# Mutating an antibody Fv against a bacterial helix-turn-helix protein

The target, a bacterial helix-turn-helix domain-containing protein: MKREIKPRMLSVDEAAGYIGLAAKTIRNRIGPKAITPFPVKPKRIGGRVLFDVKDLDAYLDMLPTT

The starting antibody Fv: VH: QVQLKESGPGLVAPSQSLSITCTVSGLDLNMVFFNWVRQPPGKGLEWLGMIHSEGIEAYNSTLKSRLSISKDNSKSQIFLKMNSLQTIDDARYYCVRLQIGYGWELYWGQGTLVTVSA VL: QAVVTQESALTTSPGETVTLTCRSSTGAVTERNYPNWVQEKPDHLFTGLIGATSNRNPGVPARFSGSLIGDKAALTITGAQTEDEAIYFCALLAKGRWVFGGGTKLTVL

In silico complex, binder last:
Amino acid sequence: MKREIKPRMLSVDEAAGYIGLAAKTIRNRIGPKAITPFPVKPKRIGGRVLFDVKDLDAYLDMLPTT
Amino acid sequence: QVQLKESGPGLVAPSQSLSITCTVSGLDLNMVFFNWVRQPPGKGLEWLGMIHSEGIEAYNSTLKSRLSISKDNSKSQIFLKMNSLQTIDDARYYCVRLQIGYGWELYWGQGTLVTVSA
Amino acid sequence: QAVVTQESALTTSPGETVTLTCRSSTGAVTERNYPNWVQEKPDHLFTGLIGATSNRNPGVPARFSGSLIGDKAALTITGAQTEDEAIYFCALLAKGRWVFGGGTKLTVL
């Protein structure tokens, strides 16, 4: 039996690739000095900054279509 | 604690414009999606539009020509402007916020009553 | 344009389980419609209950739960209480726009 586990949580680099931004763009917006905080709240696990895929999907789905 | 307070004109003459301000405390507007929703007397809810955390706007398609939503981050304020009011626009108008990753909470202001008097 | 349909009224009794449903004219309701449930109490007091299908808002009693059942979003109240008498609206996201249902008046006798 094969078992596939798709990541539910993405690193900053993975999240950037998932939504079509440069990783630096997200990194610049999640630090304590960010002028324009990133609108999707990350989770912190063991010192790592991670994003829930469902939250990233919601961010994209709320963008209006023409 | 985060609070939303709508303030508006109360009475508006027909054919005039409506301006409502939602004042937000305890929150960075860049992290939040804001919606405007109205409830006519004795009726259900009607979504008017949204301003995305990035400043992108979306509107109810039947009302789009009359609506403008904007925000001023420095004042922590969200604005609704509606042109060419008619008596069918009588309603309580609500500012509603959503933050992604914060439990998906739609948090409602108390609303402000607008009456279009002939 | 999507039309979101809810039962106009339901009656239950304290301690009973009741389920409210939310249907879309454009097809089956899925997680990508982000079903939201909102409670209206007198006097025009709106409280968000459930977001994105099943996420209970902070402070919302555990008796409220959200799910997808068949083609519909559902709000279930397990062990209804008299204070749950209210109007319940669902909202669905489609193409970057929210559409509200007509609301369900829940009576608890």

The site combines a helical stretch of the target, D55 to M62, with the loop around P39, the tail around P64 and R29 on another helix. Initially, the heavy chain covers most of the hydrophobic surface, while the light chain meets D57, A58, D61 and M62.

Numbering is sequential along each chain. Binder residues are marked heavy or light, and unmarked residues belong to the target. Each step mutates the template, the best design so far. All structures and outcomes are computed, with no experiment behind them.

## Step 1: CDR-H2

Heavy S53->P / heavy A58->N is predicted to be favorable for binding. Both positions keep their partners, heavy P53 against P39 and heavy N58 against P64. Heavy M31 gains P39, while heavy M50 loses M62. Proline may stiffen the loop, but these contacts do not clearly explain the gain. This design becomes the template.

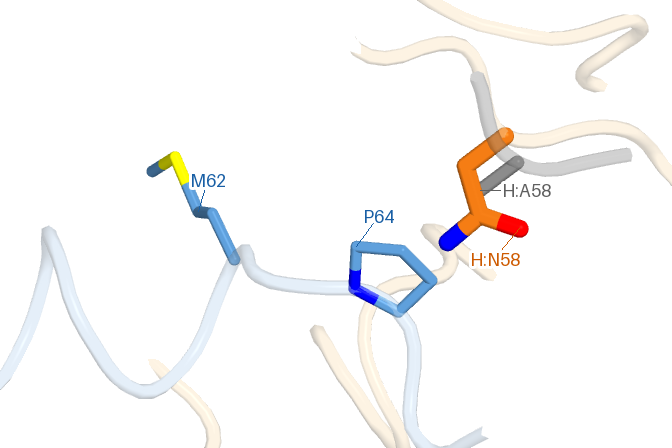
Heavy A58->N near M62 and P64, with the old side chain gray, the new one orange and target residues blue. Throughout, dashed lines are the polar contacts of just the one model drawn; the discussion ignores those that don't recur across predictions.

## Step 2: CDR-L3

In the model, light K95->R / light R97->Q leaves binding about as it is. Light 95 only grazes T65 with either side chain, and light 97 has no lasting contact, so both seem peripheral. The template stays.

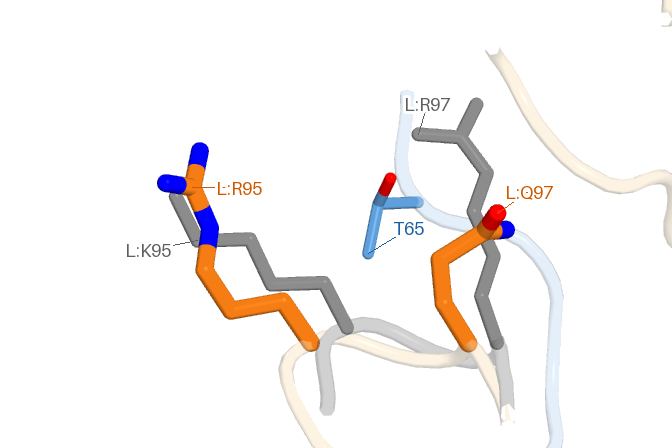
Light K95->R / light R97->Q near T65.

## Step 3: CDR-H2 and CDR-L3

Heavy E54->I / light L93->Y is expected to make a looser binder than the template. Isoleucine cannot reproduce the glutamate's salt bridge with R29 or hydrogen bond to Y59, and the P39 contact goes too. Light Y93 adds a hydrogen bond to the D61 backbone, apparently too little compensation. Both are dropped.

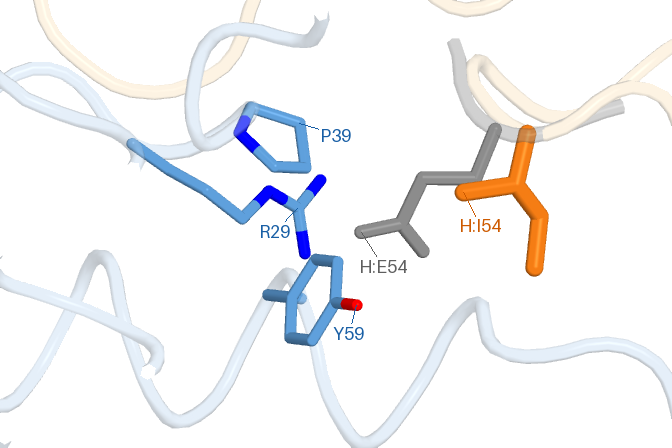
Heavy E54->I with R29, P39 and Y59.

## Step 4: CDR-H1, CDR-H3 and CDR-L1

The binder is changed by heavy N30->Q / heavy Y102->W / heavy W104->D / light Y34->R. Severe impairment is predicted, and no reliable complex emerges to show new contacts. In the template, heavy W104 and light Y34 both lie against A58, so replacing these rings with charges plausibly disrupts the fit. No single mutation can be blamed, and none is kept.

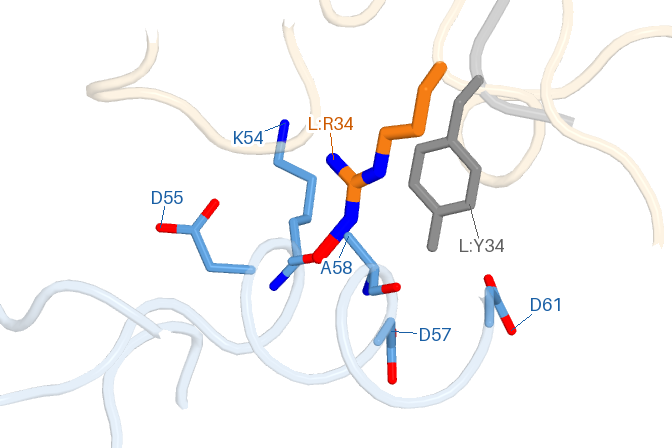
Light Y34->R with K54, D55, D57, A58 and D61.

## Step 5: CDR-H2 and CDR-H3

Heavy I56->L / heavy Y102->E has essentially no predicted effect. Leucine gives up P64 and only brushes L63, while glutamate loses the tyrosine's contact with K41 and finds no stable partner. Neither old contact seems decisive here. The template is unchanged.

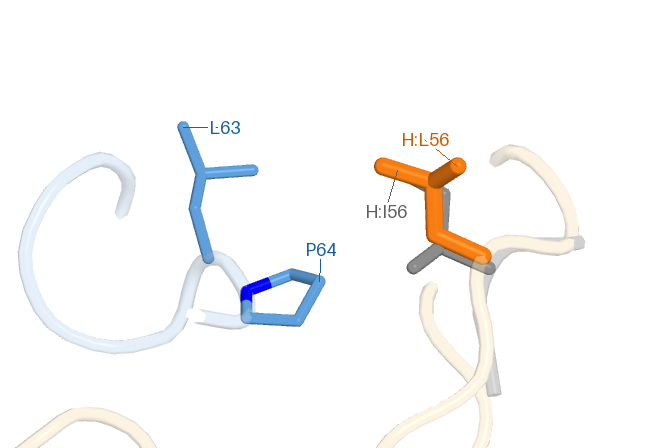
Heavy I56->L beside L63 and P64.

## Step 6: All three heavy loops and CDR-L3

Heavy N30->T / heavy H52->N / heavy Q99->K / light K95->R strengthens predicted binding. Heavy 30 moves from P37 to K41, and heavy 52 trades M62 and L63 for a hydrogen bond to Y59. Heavy K99 makes no sustained contact, and light R95 remains marginal.

Nearby, heavy M31 reaches D55, heavy F33 meets Y59 and heavy M50 regains M62. This repacking may explain the gain, though credit cannot be divided. All four mutations enter the template.

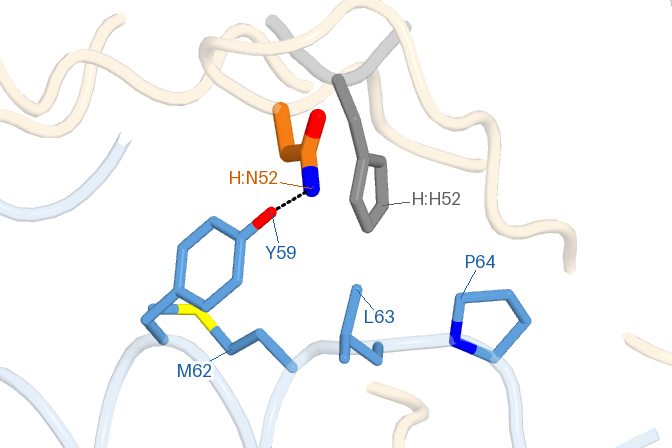
Heavy H52->N with Y59, M62, L63 and P64.

## Step 7: CDR-H2 and CDR-L2

Heavy N58->S / light N57->E likely loosens binding, according to the model. In this template, heavy N58 hydrogen-bonds to the M62 backbone and rests against P64. The shorter serine loses the bond and scarcely reaches P64, while light 57 stays off the target. Heavy N52 also loses its bond to Y59, so the cause is uncertain. The pair is discarded.

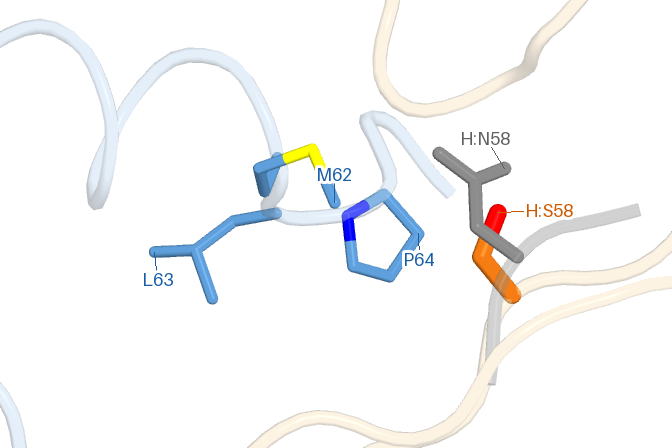
Heavy N58->S with M62, L63 and P64.

## Step 8: CDR-H1 and CDR-H3

The binder receives heavy L29->E / heavy Y102->D / heavy G103->N, and the prediction is enhanced binding. Where tyrosine merely leaned on K43, heavy D102 forms a salt bridge, although it sits near the like charges of D52 and D55. Heavy E29 only skims P37, and heavy N103 has no steady partner.

Heavy M31 also gains a backbone-to-backbone hydrogen bond with P39, which heavy T30 and heavy P53 now touch. Both the charge pair and the closer loop fit may contribute. All three mutations are carried forward.

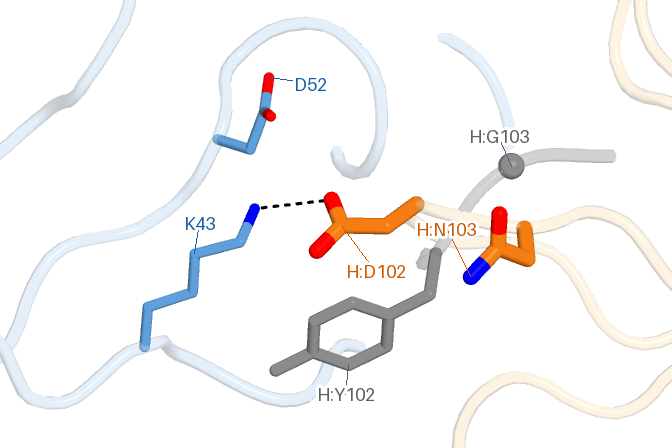
Heavy Y102->D / heavy G103->N near K43 and D52.

## Step 9: CDR-H2 and CDR-H3

Heavy E57->Y / heavy L98->M is computed to be unfavorable. Heavy 57 remains at the fringe of P64, and heavy 98 still contacts M62. Heavy N58 loses its bond to the M62 backbone, but other contacts form, leaving the decline largely unexplained. The template stands.

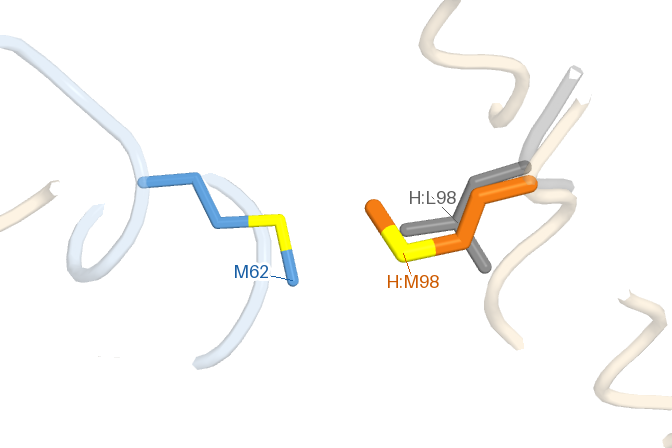
Heavy L98->M against M62.

## Step 10: CDR-H1, CDR-H2 and CDR-L2

Heavy T30->P / heavy E54->D / heavy N58->S / light N57->E leaves predicted binding roughly as it is. Heavy D54 preserves the R29 salt bridge, Y59 hydrogen bond and P39 contact, suggesting that a shorter acid can serve. Heavy P30 keeps P39 and adds K41. The pair from step 7 again costs the M62 backbone bond, this time without a net penalty. Nothing is adopted.

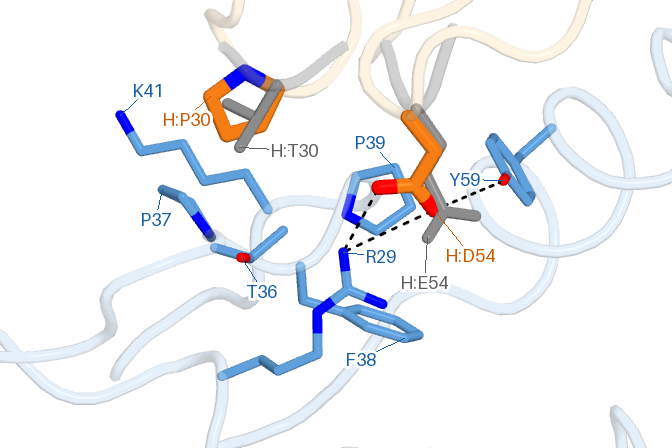
Heavy E54->D / heavy T30->P with R29, the T36 to P39 stretch, K41 and Y59.

## Step 11: CDR-H1, CDR-H3 and CDR-L1

Heavy M31->N / heavy G101->H / light R32->H is expected to make a much looser binder. Heavy N31 bonds to the F38 backbone but gives up methionine's hold on P39, V40, K41 and D55. Light H32 hydrogen-bonds to D61 but lacks arginine's salt bridges with D57 and D61. Either loss could outweigh the contact heavy H101 gains with K41. All three are dropped.

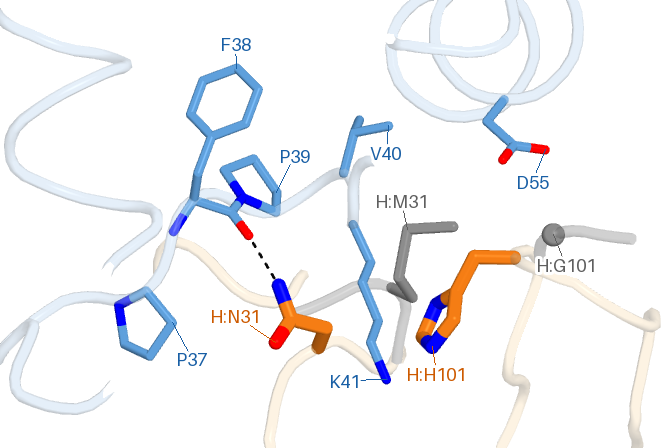
Heavy M31->N / heavy G101->H near P37 to K41 and D55, with the old binder superimposed on the new pose.

## Step 12: CDR-H3 and CDR-L1

The binder is changed by heavy I100->F / light Y34->D, and a large impairment is predicted. Phenylalanine fills more space, lying against V40, D55, A58 and Y59. Light D34, however, loses the tyrosine's packing and hydrogen bonds with A58 and D61. An acid is a poor match for this acidic helix face, making it the likelier cause. Neither mutation is kept.

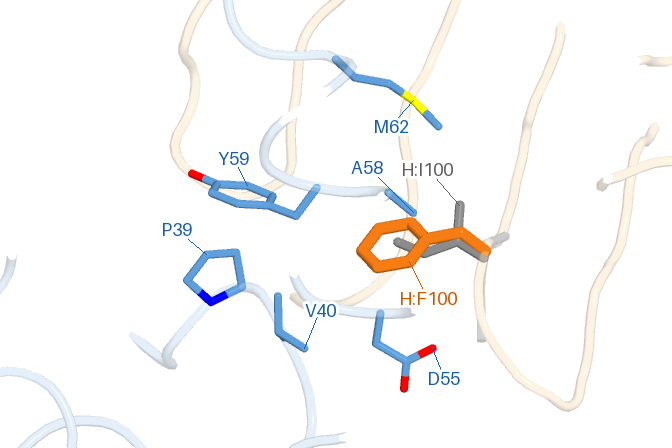
Heavy I100->F among P39, V40, D55, A58, Y59 and M62.

## Step 13: CDR-H3 and CDR-L1

Heavy I100->L / light Y34->R is strongly unfavorable in the prediction. Leucine settles against A58 and M62. Light R34 still touches A58 and forms a salt bridge with D61, but the A58 backbone bond disappears and light R32 loses D57. Since both charges fare badly at light 34, tyrosine's ring and hydroxyl probably matter more than charge, although that position never changes alone. The template is retained.

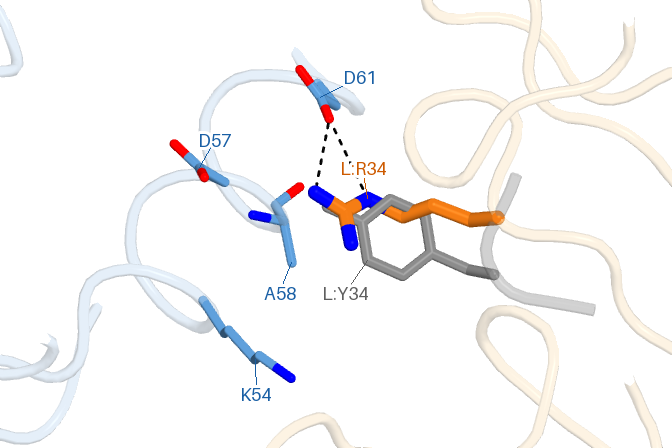
Light Y34->R beside K54, D57, A58 and D61.

## Step 14: CDR-H2 and CDR-L3

Heavy N58->S / light R95->N leaves modelled binding about the same. Serine keeps P64 without the M62 backbone bond, and light 95 still only grazes T65. Together with step 10, this suggests the bond is dispensable and cannot by itself explain step 7. The template stays.

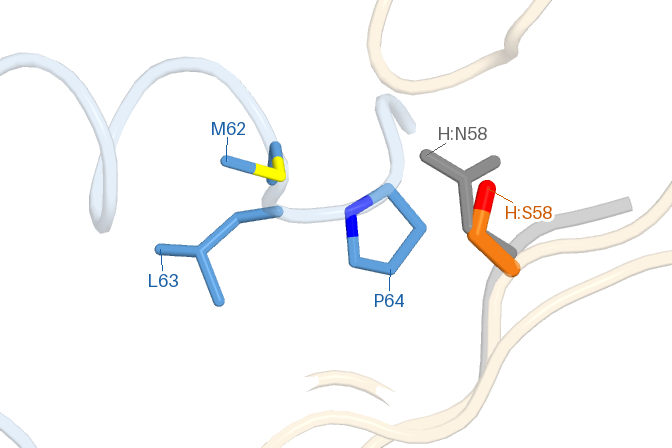
Heavy N58->S beside M62, L63 and P64.

## Step 15: CDR-H1, CDR-H2 and CDR-L3

Heavy M31->L / heavy E54->D / light W98->Y is expected to make a far looser binder. Leucine keeps the P39 backbone bond and V40 but misses K41 and D55, and heavy T30 loses P39, both as in step 11. Heavy D54 retains its partners, and light Y98 still meets M62. Methionine's flexible reach may be what is missing, though the smaller ring at light 98 could also matter. None is adopted.

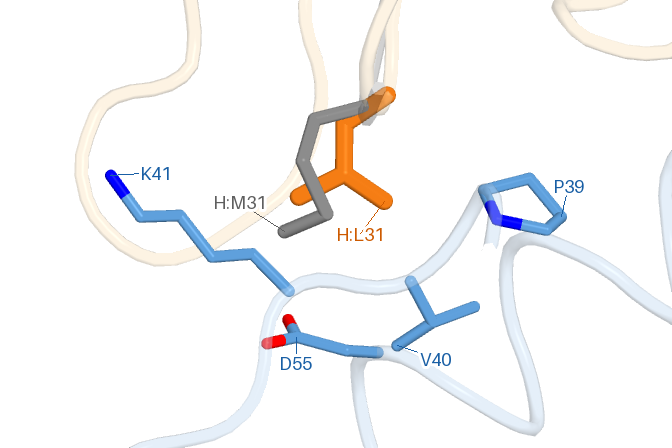
Heavy M31->L with P39, V40, K41 and D55.

## Step 16: CDR-H2 and CDR-H3

The binder receives heavy E57->R / heavy D102->Y, and the predicted result is impairment. Restoring tyrosine removes the K43 salt bridge, supporting a role for that bridge in step 8. Heavy R57 remains marginal at P64, but heavy 57 also changed in the decline of step 9, so it cannot be excluded. Both are discarded.

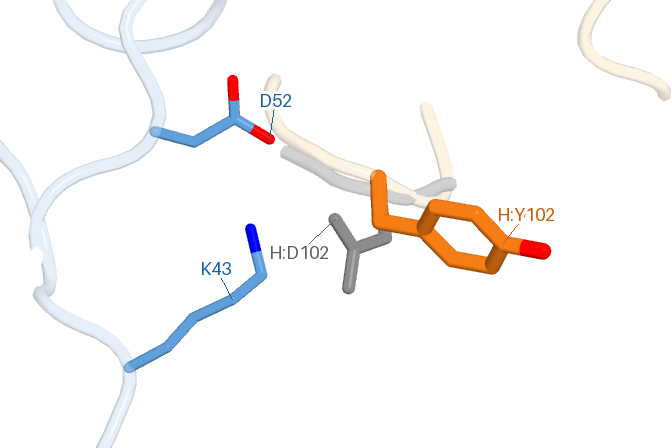
Heavy D102->Y near K43 and D52.

## The resulting design

The best design comes from step 8 and combines the mutations of steps 1, 6 and 8. Its interface is confidently modelled, and it is predicted to bind far better than the starting Fv.

Its sequence: VH: QVQLKESGPGLVAPSQSLSITCTVSGLDETMVFFNWVRQPPGKGLEWLGMINPEGIENYNSTLKSRLSISKDNSKSQIFLKMNSLQTIDDARYYCVRLKIGDNWELYWGQGTLVTVSA VL: QAVVTQESALTTSPGETVTLTCRSSTGAVTERNYPNWVQEKPDHLFTGLIGATSNRNPGVPARFSGSLIGDKAALTITGAQTEDEAIYFCALLARGRWVFGGGTKLTVL

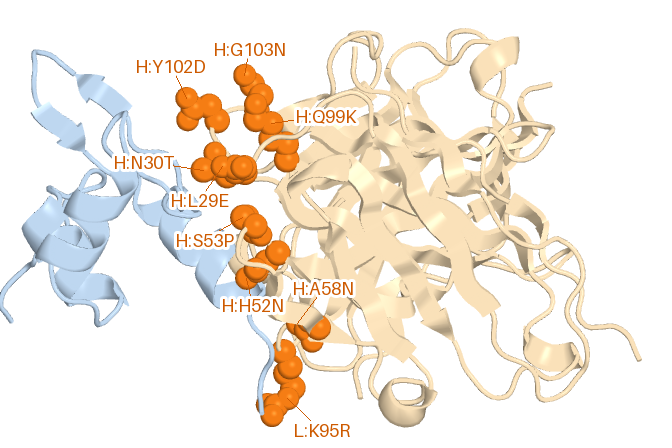
The final complex, with the target pale blue, the binder pale orange and side chains that differ from the start as orange spheres.

## What the target wants

The predictions favor a hydrophobic center bordered by matched charges, though every step combines mutations and individual roles remain inferred. Heavy F33, heavy M50, heavy L98, light L93 and light W98 surround M62. Heavy M31 supplies a long, flexible side chain spanning V40, K41 and D55, with heavy T30 and heavy P53 against P39.

Around this center, the models favor tyrosine at light 34 for A58 and D61, arginine at light 32 for D57 and D61, and an acid at heavy 54 for R29. At heavy 102, aspartate pairs with K43, whereas glutamate, tried in an earlier template, finds no partner. Light 95 appears tolerant.

The predictions argue against charging light 34, shortening heavy M31 or removing the charges facing R29, K43 and the acidic helix. New contacts elsewhere do not rescue the designs that make these changes.